Mutating a minibinder against the endodeoxyribonuclease RusA

The starting design was a 91-residue minibinder that sat with its first strand paired along a strand of the target and its second helix resting alongside. The target was the crossover junction endodeoxyribonuclease RusA. All structures and binding effects described here came from computational prediction, and none from a laboratory test.

Target sequence: MSIITAVLELPWTKPPMSMNDRMHWAQKAKLTKRIRAEAGILACRNRLPTGLDHVTVALVYRPRDRRRRDTDNLMPVLKALCDGLVDHGLVTDDTPQWMTKHMPRLDEPHKGTGGAMWLEVTWEVPEAADERQRPAQPAPAATALDTKDHR

Starting binder: EEEELEKWFKPKDYPRFRVEMKNGERYELIVKVYRDGDDKIVKVLVKDADKPDVVLVLRIRKEDGTIEVEVDSDDDLSIRRLIAIVAAMLR

Structure prediction before any mutation:
């Protein structure tokens, strides 16, 4: 099996939701919905497949500095992002049968650079080189992928 | 036209995939998908720390779904496997 990892750059230099915020529940719900929608947009733009049997998802945060940060504070962001990947149709559901969510990772700051965040989405494919012409069958998701990428 | 497109592969602006083969070989793919008439064109810049970059161009014909492949490298098993992965992934 070959291992494929798609890297989805997120549009944030720091987490859009903080675990130590005393945010009202309605405000948190709105932000969660926006994060979920963003993940769906990024999945489409980054050509993530649909209908996979299983994926592994890791949220990565590279802070701007070395101040202490708790990776647990990123869990609400990771959950919302994964919901968006399910909305894309990457996998059927976010339960362990379909999706493994790794604990978010903190990367080392880069000197003189602001923060960055991204998702690493990983799945496996067979290595048997199949020389047959594969796309002879109609693909259910062809309308989602065939026209938006150029020109 | 296709050769002009190779010069504008900017990693940040296009889908990126890392591939780890069973034999431990690792590649980074930067992918652009577009149309040429009715055909789908998939251009892939294949990056490897230990080898020169390779460009793959897949043309998926609308008429019958056949895939024509052009590659700027010698015929090698790992490149053939990458072609298969890209073809399956971009359906």
């Amino acid at each position: 099996m070959s291992i494929i990892t798609a890297v989805l750059e997120l549009p944030w230099t720091k987490p859009p939701m903080s675990m130590n915020d005393r945010m009202h529940w309605a405000q948190k719900a709105k932000l969660t919905k926006r994060i979920r929608a963003e993940a769906g947009i990024l999945a489409c733009r980054n050509r993530l497949p649909t209908g996979l049997d299983h994926v592994t998802v890791a949220l990565v945060y590279r802070p701007r500095d070395r101040r202490r940060r708790d990776t647990d504070n990123l869990m609400p962001v990771l959950k919302a992002l994964c919901d968006g990947l399910v909305d894309h149709g990457l996998v059927t559901d976010d339960t362990p049968q379909w999706m493994t969510k790794h604990m978010p990772r903190l990367d080392e700051p880069h000197k003189g650079t602001g923060g960055a965040m991204w998702l690493e989405v990983t799945w496996e494919v067979p290595e048997a080189a199949d020389e047959r012409q594969r796309p002879a069958q109609p693909a259910p998701a062809a309308t989602a992928l065939d026209t938006k990428d150029h020109r | 036209e296709e050769e002009e497109l190779e010069k504008w592969f900017k990693p940040k602006d296009y889908p990126r995939f890392r591939v780890e083969m069973k034999n431990g070989e690792r590649y980074e793919l930067i992918v652009k998908v577009y149309r040429d008439g009715d055909d789908k064109i998939v251009k892939v810049l294949v990056k490897d720390a230990d080898k020169p970059d390779v460009v793959l161009v897949l043309r998926i014909r609308k008429e019958d779904g056949t895939i024509e492949v052009e590659v700027d490298s010698d015929d090698d098993l790992s490149i053939r496997r990458l072609i298969a992965i890209v073809a399956a992934m971009l359906r």

Binder residues R16, R18 and E20 made backbone hydrogen bonds with target V7, T5 and I3, respectively, and R18 also formed a salt bridge with target E120. Binder F17, V19 and I85 covered a hydrophobic patch made of target I4, A6, W123 and V125. At one end of the paired strands, binder P15, V33 and L90 gathered around target R47. At the other, binder K22 and R81 met target E127. Each candidate was built from the best design so far, the incumbent, and compared with it. All mutations were in the binder.

Against the starting design, R35F, I85L and R91Q likely lost on binding. Positions 35 and 91 had no lasting target contact before or after, and L85, on the second helix, lay against target I4 and V125 as isoleucine had. The pose shifted, bringing binder K12 onto target E9 and taking binder P15 off target R47. Leucine's different branching may have mattered, but the contacts singled out no cause. The starting design stayed.

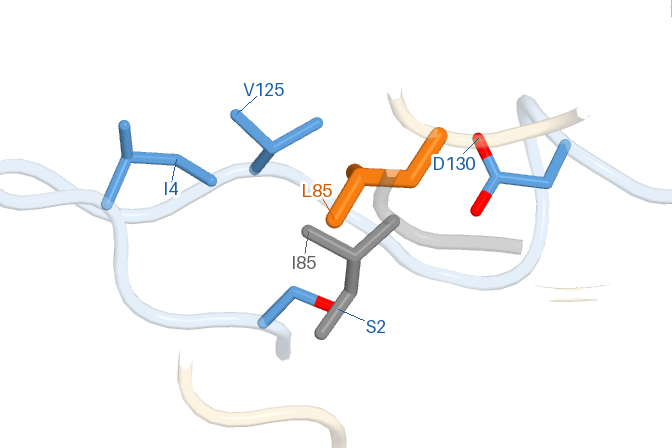
I85L beside target I4 and V125, with the old side chain in gray, the new one in orange and target residues in blue. These views use one predicted model apiece and draw its polar contacts as dashes; the description keeps to bonds found in a majority of the models.

E20Q and K22R were tried next, and binding held steady, per the model. Binder Q20 kept the strand pairing with target I3, and R22, in the following loop, kept the backbone hydrogen bond to target E127 while losing the packing against it. Both bonds used the binder's main chain, which probably explained the tolerance. Neither mutation was kept.

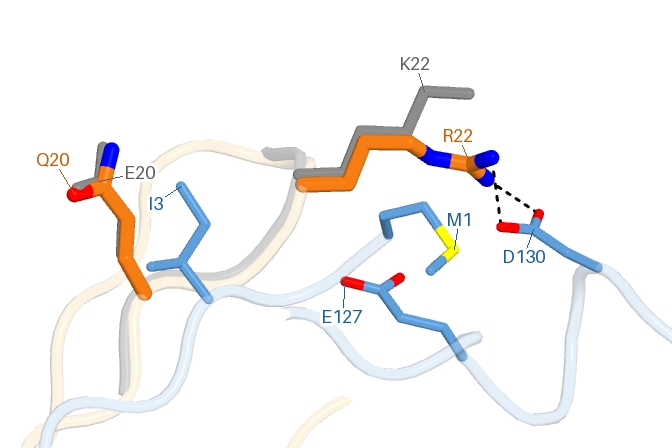
E20Q and K22R near target I3 and E127, with the old binder overlaid on the new pose.

For P15A with R35L, predicted binding was steady. At the start of the first strand, the small A15 still touched target N46 but no longer reached R47 as proline had, while position 35 remained out of contact. Binder R16 gained a salt bridge with target E9, which may have offset the loss. The incumbent was unchanged.

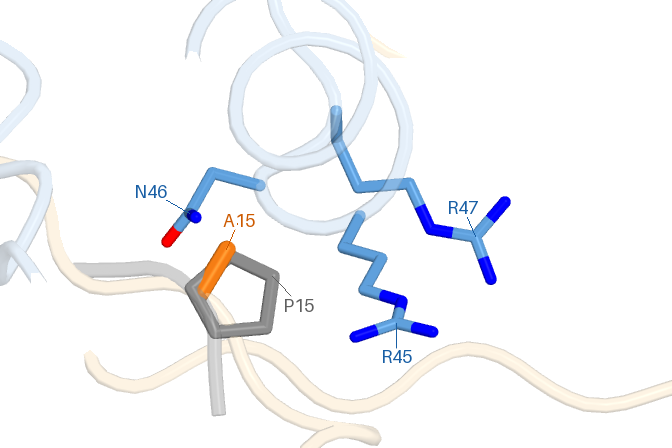
P15A next to target R45, N46 and R47.

M21L and D72S left the binder's predicted hold on the target tighter. Leucine at 21, on the first strand, only grazed target S2 and E127, just as methionine had, and position 72, on the fifth strand, had no steady contact in either form. The pose shifted, but the contacts did not explain the gain. Both mutations were carried forward in the new incumbent.

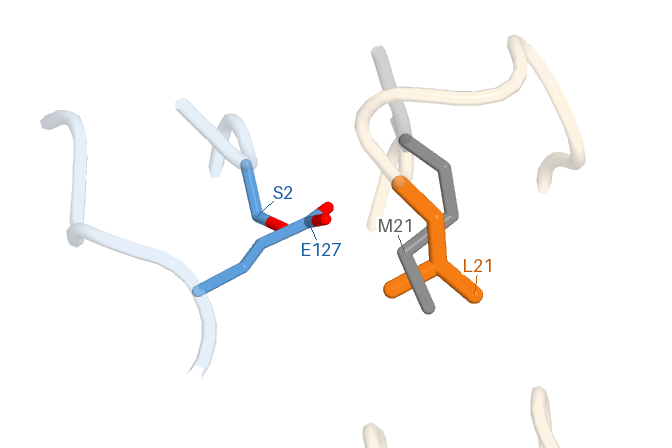
M21L beside target S2 and E127.

When introduced into this binder, W8L, F9H and A88H had essentially no effect on predicted binding. Positions 8 and 9, on the first helix, made no lasting contact with either set of side chains, and H88, on the second helix, gained only a light brush with target V125. Binder K22 picked up packing against target M1 and a salt bridge with target D130, without evident benefit. The candidate was set aside.

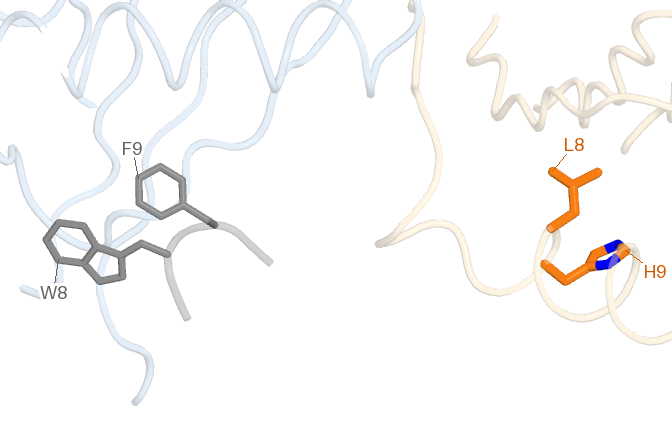
W8L and F9H, with the old binder overlaid on the new pose and no target residue near enough to draw.

What K10Q, F17L and I85W did to predicted binding was reduce it sharply. In the incumbent, binder F17 spanned target I4, A6 and W123, whereas L17 reached only A6. Binder I85 had rested on target I4 and V125, but W85 merely skimmed target E127 and A128 in a different pose. Loop position 10 stayed out of contact. Shrinking one hydrophobic side chain while enlarging another plausibly spoiled the fit to the patch, though their effects could not be separated. None was kept.

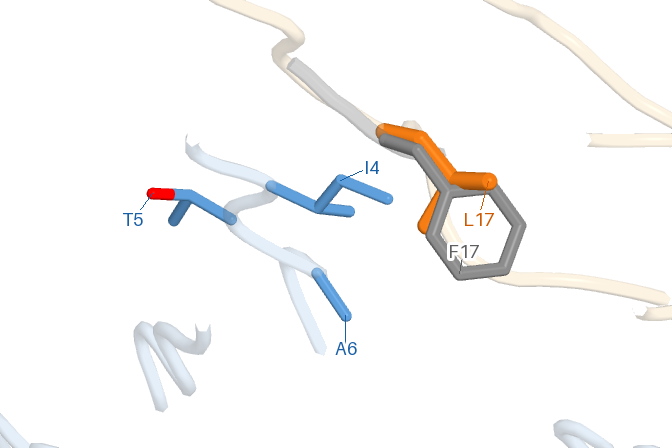
F17L near target I4, T5 and A6, with the old binder overlaid on the new pose.

Against the incumbent, F9E, F17Q and V19M likely lost on binding by a wide margin. No reliable pose emerged, so there were no new contacts to read. Previously, binder F9 had been out of contact, V19 had lightly touched target I3 and I4, and F17 had covered the hydrophobic patch. A polar glutamine would be expected to suit that patch poorly, although the other mutations could also have disturbed the binder's own fold. The incumbent stood.

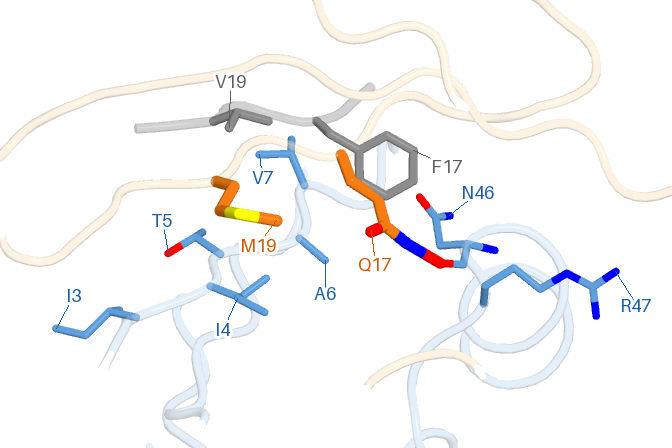
F17Q and V19M alongside target I3 through V7, N46 and R47.

With K12N, K22Q and M89W, binding dropped, per the model. On the second helix, W89 kept methionine's contacts with target I4 and W123, added target P49 and hydrogen-bonded to the backbone of target R47, which also gained a bond from binder V33. However, Q22 lost the hydrogen bond and packing with target E127, and loop position 12 still only brushed target E9. The loss at E127, or the shift accompanying the bulky ring, may have outweighed the additions. The candidate was discarded.

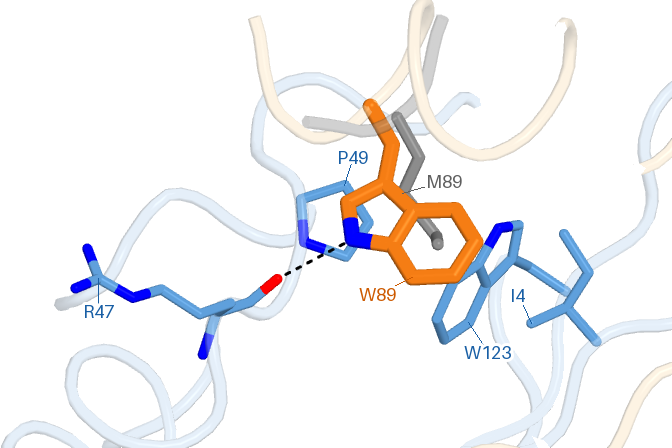
M89W among target I4, R47, P49 and W123, with the old binder overlaid on the new pose.

For W8D, A84P and M89Q, computed binding was about level with the incumbent. Binder Q89 stayed against target I4, reached target V125 and exchanged packing on target W123 for a hydrogen bond, suggesting that a polar group could fit here if it found a partner. P84, on the same helix, newly touched target D130, while position 8 remained unengaged and binder L90 left target R47. These mutations were not retained.

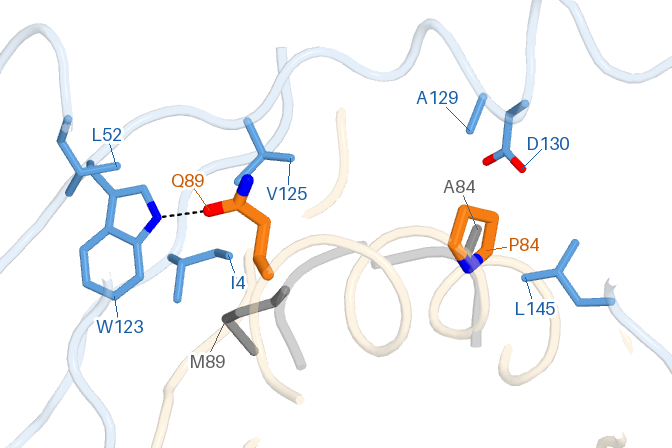
M89Q and A84P near target I4, W123, V125 and D130, with the old binder overlaid on the new pose.

F9Y, E20L and L21H left the modelled hold much looser. Binder L20 kept the backbone pairing with target I3 and added packing, H21 made only glancing contacts as leucine had, and position 9 stayed unengaged. Elsewhere, binder K22 paired with target M1 instead of bonding to E127, binder I85 came off target I4, and binder L90 came off target R47. The strand changes may have moved the second helix out of place. The incumbent remained.

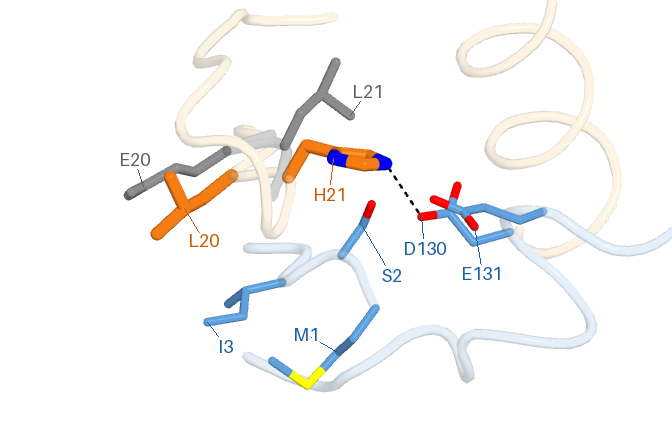
E20L and L21H near target M1, S2 and I3, with the old binder overlaid on the new pose.

When introduced into the incumbent, E20L and L21N severely impaired predicted binding and were dropped. Again L20 added packing on target I3, position 21 hardly touched the target, and binder I85 lost target I4. Neighboring strand side chains point to opposite faces, so reversing the polar and hydrophobic pattern here may have upset the binder's own packing. Both candidates combined E20L with a polar residue at 21, leaving either change a possible cause.

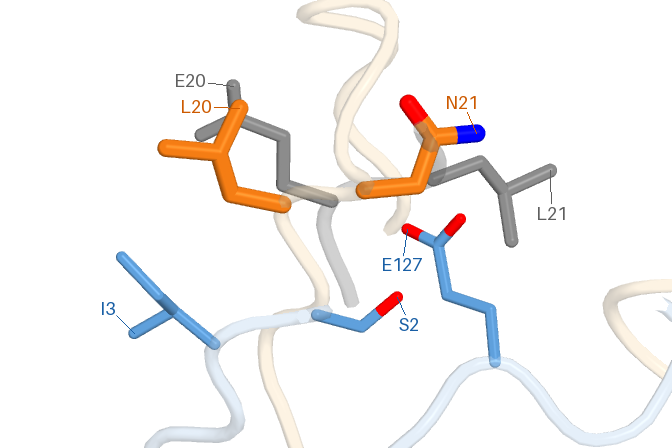
E20L and L21N beside target S2, I3 and E127.

What P15M, K22S and E70L did to predicted binding was improve it. Binder P15 had touched only target N46 in the incumbent, and the longer, flexible M15 reached R47 too, plausibly lying along the arginine's nonpolar stem. S22 gave up lysine's packing but still hydrogen-bonded to target E127, and position 70, on the fifth strand, stayed out of contact. Binder K12 gained a salt bridge with target E9, and binder R16 settled against target V7. Binder F17 lost target I4 and W123, so those contacts were apparently dispensable in this pose. All three mutations entered the incumbent, sharing the credit.

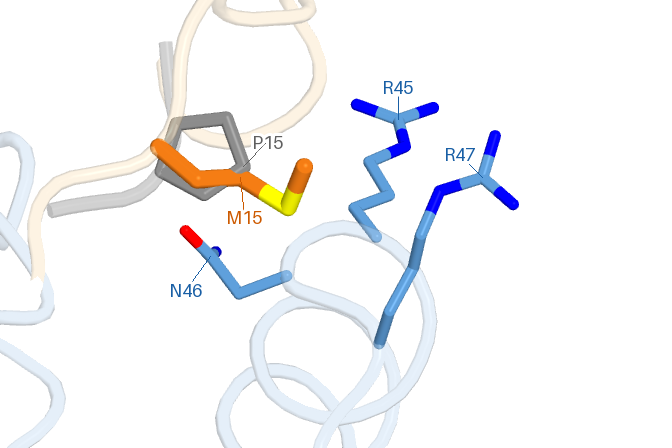
P15M beside target R45, N46 and R47, with the old binder overlaid on the new pose.

Against this new incumbent, D64T, S73R and A88D likely tied on binding. Neither the two loop positions nor helix position 88 held a target contact before or after, probably explaining why the charge changes mattered little. Binder W8, which by now rested on target P11 and W12, lost both contacts without apparent cost. Nothing was carried forward.

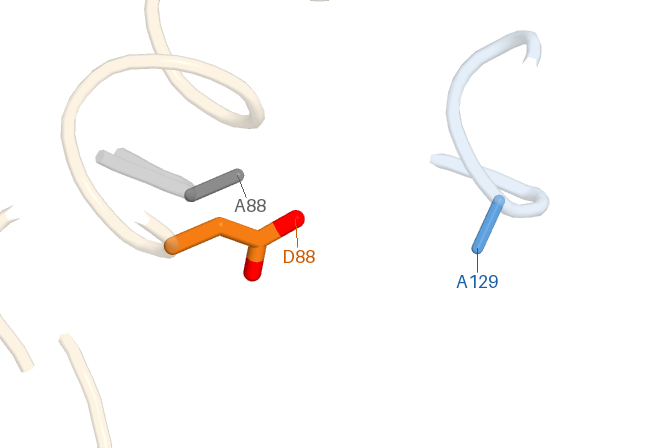
A88D near target A129.

K12Y, R18W and D64E were tried, and binding fell, per the model. Binder W18 kept the backbone bond to target T5 but lost arginine's packing on target V7 and salt bridge with target E120. Y12 traded the salt bridge with target E9 for a hydrogen bond to target R47, and position 64 stayed unengaged. Binder D13 gained a salt bridge with target R47, while binder W8 and R16 lost packing. Removing two positive charges that faced glutamates was a plausible cause. The incumbent stayed.

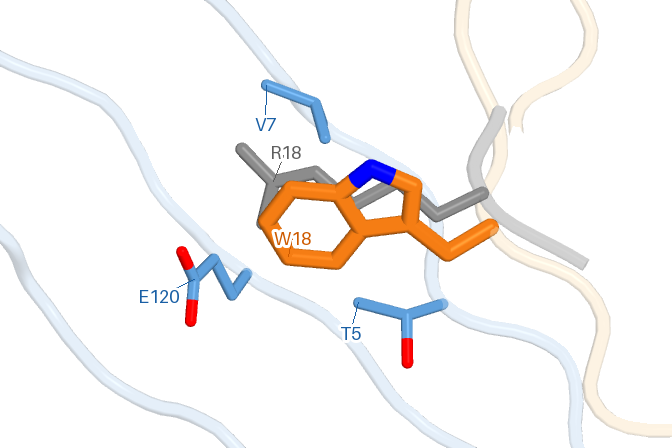
R18W beside target T5, V7 and E120.

For D74K and D75A, predicted binding was steady. Both loop positions lacked lasting target contacts with or without their negative charges, and the only contact lost was between binder W8 and target W12. The pair was not adopted.

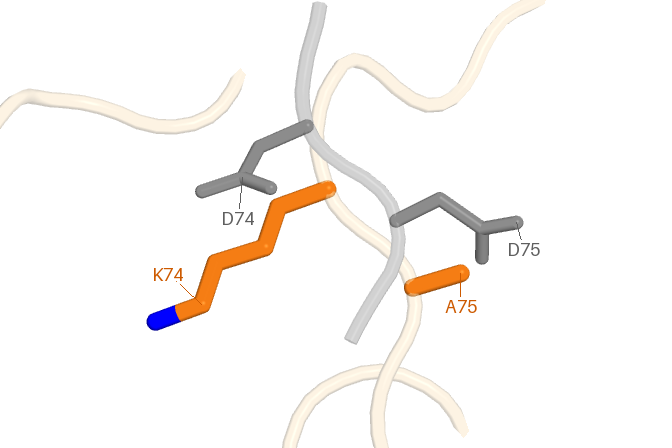
D74K and D75A, with no target residue near enough to draw.

The best design overall carried P15M, M21L, K22S, E70L and D72S. It was predicted to bind better than the starting design, with a confidently modelled interface.

Final binder: EEEELEKWFKPKDYMRFRVELSNGERYELIVKVYRDGDDKIVKVLVKDADKPDVVLVLRIRKEDGTIEVLVSSDDDLSIRRLIAIVAAMLR

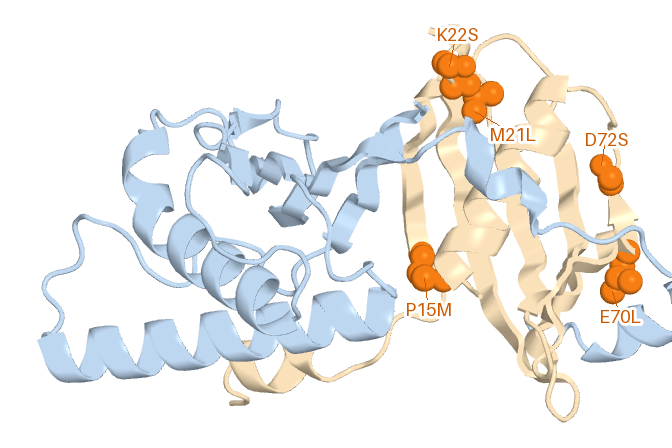
The whole final complex, with the target in pale blue, the binder in pale orange and side chains that differ from the start as orange spheres.

The predictions favored a binder whose positions 16, 18 and 20 paired through the backbone with target V7, T5 and I3, with hydrophobic F17, V19 and I85 over target A6 and I4. Around that center, they favored positive side chains at binder 12, 16 and 18 facing target E9 and E120, a flexible nonpolar residue at 15 against target N46 and R47, and a residue at 22 that kept a hydrogen bond to target E127. Charge changes away from the interface mattered little. Since mutations always came in groups, the things to avoid were inferences: a smaller or polar residue at binder 17, a bulky ring at 85, leucine at 20 together with a polar residue at 21, and aromatics in place of the charges at 12 and 18.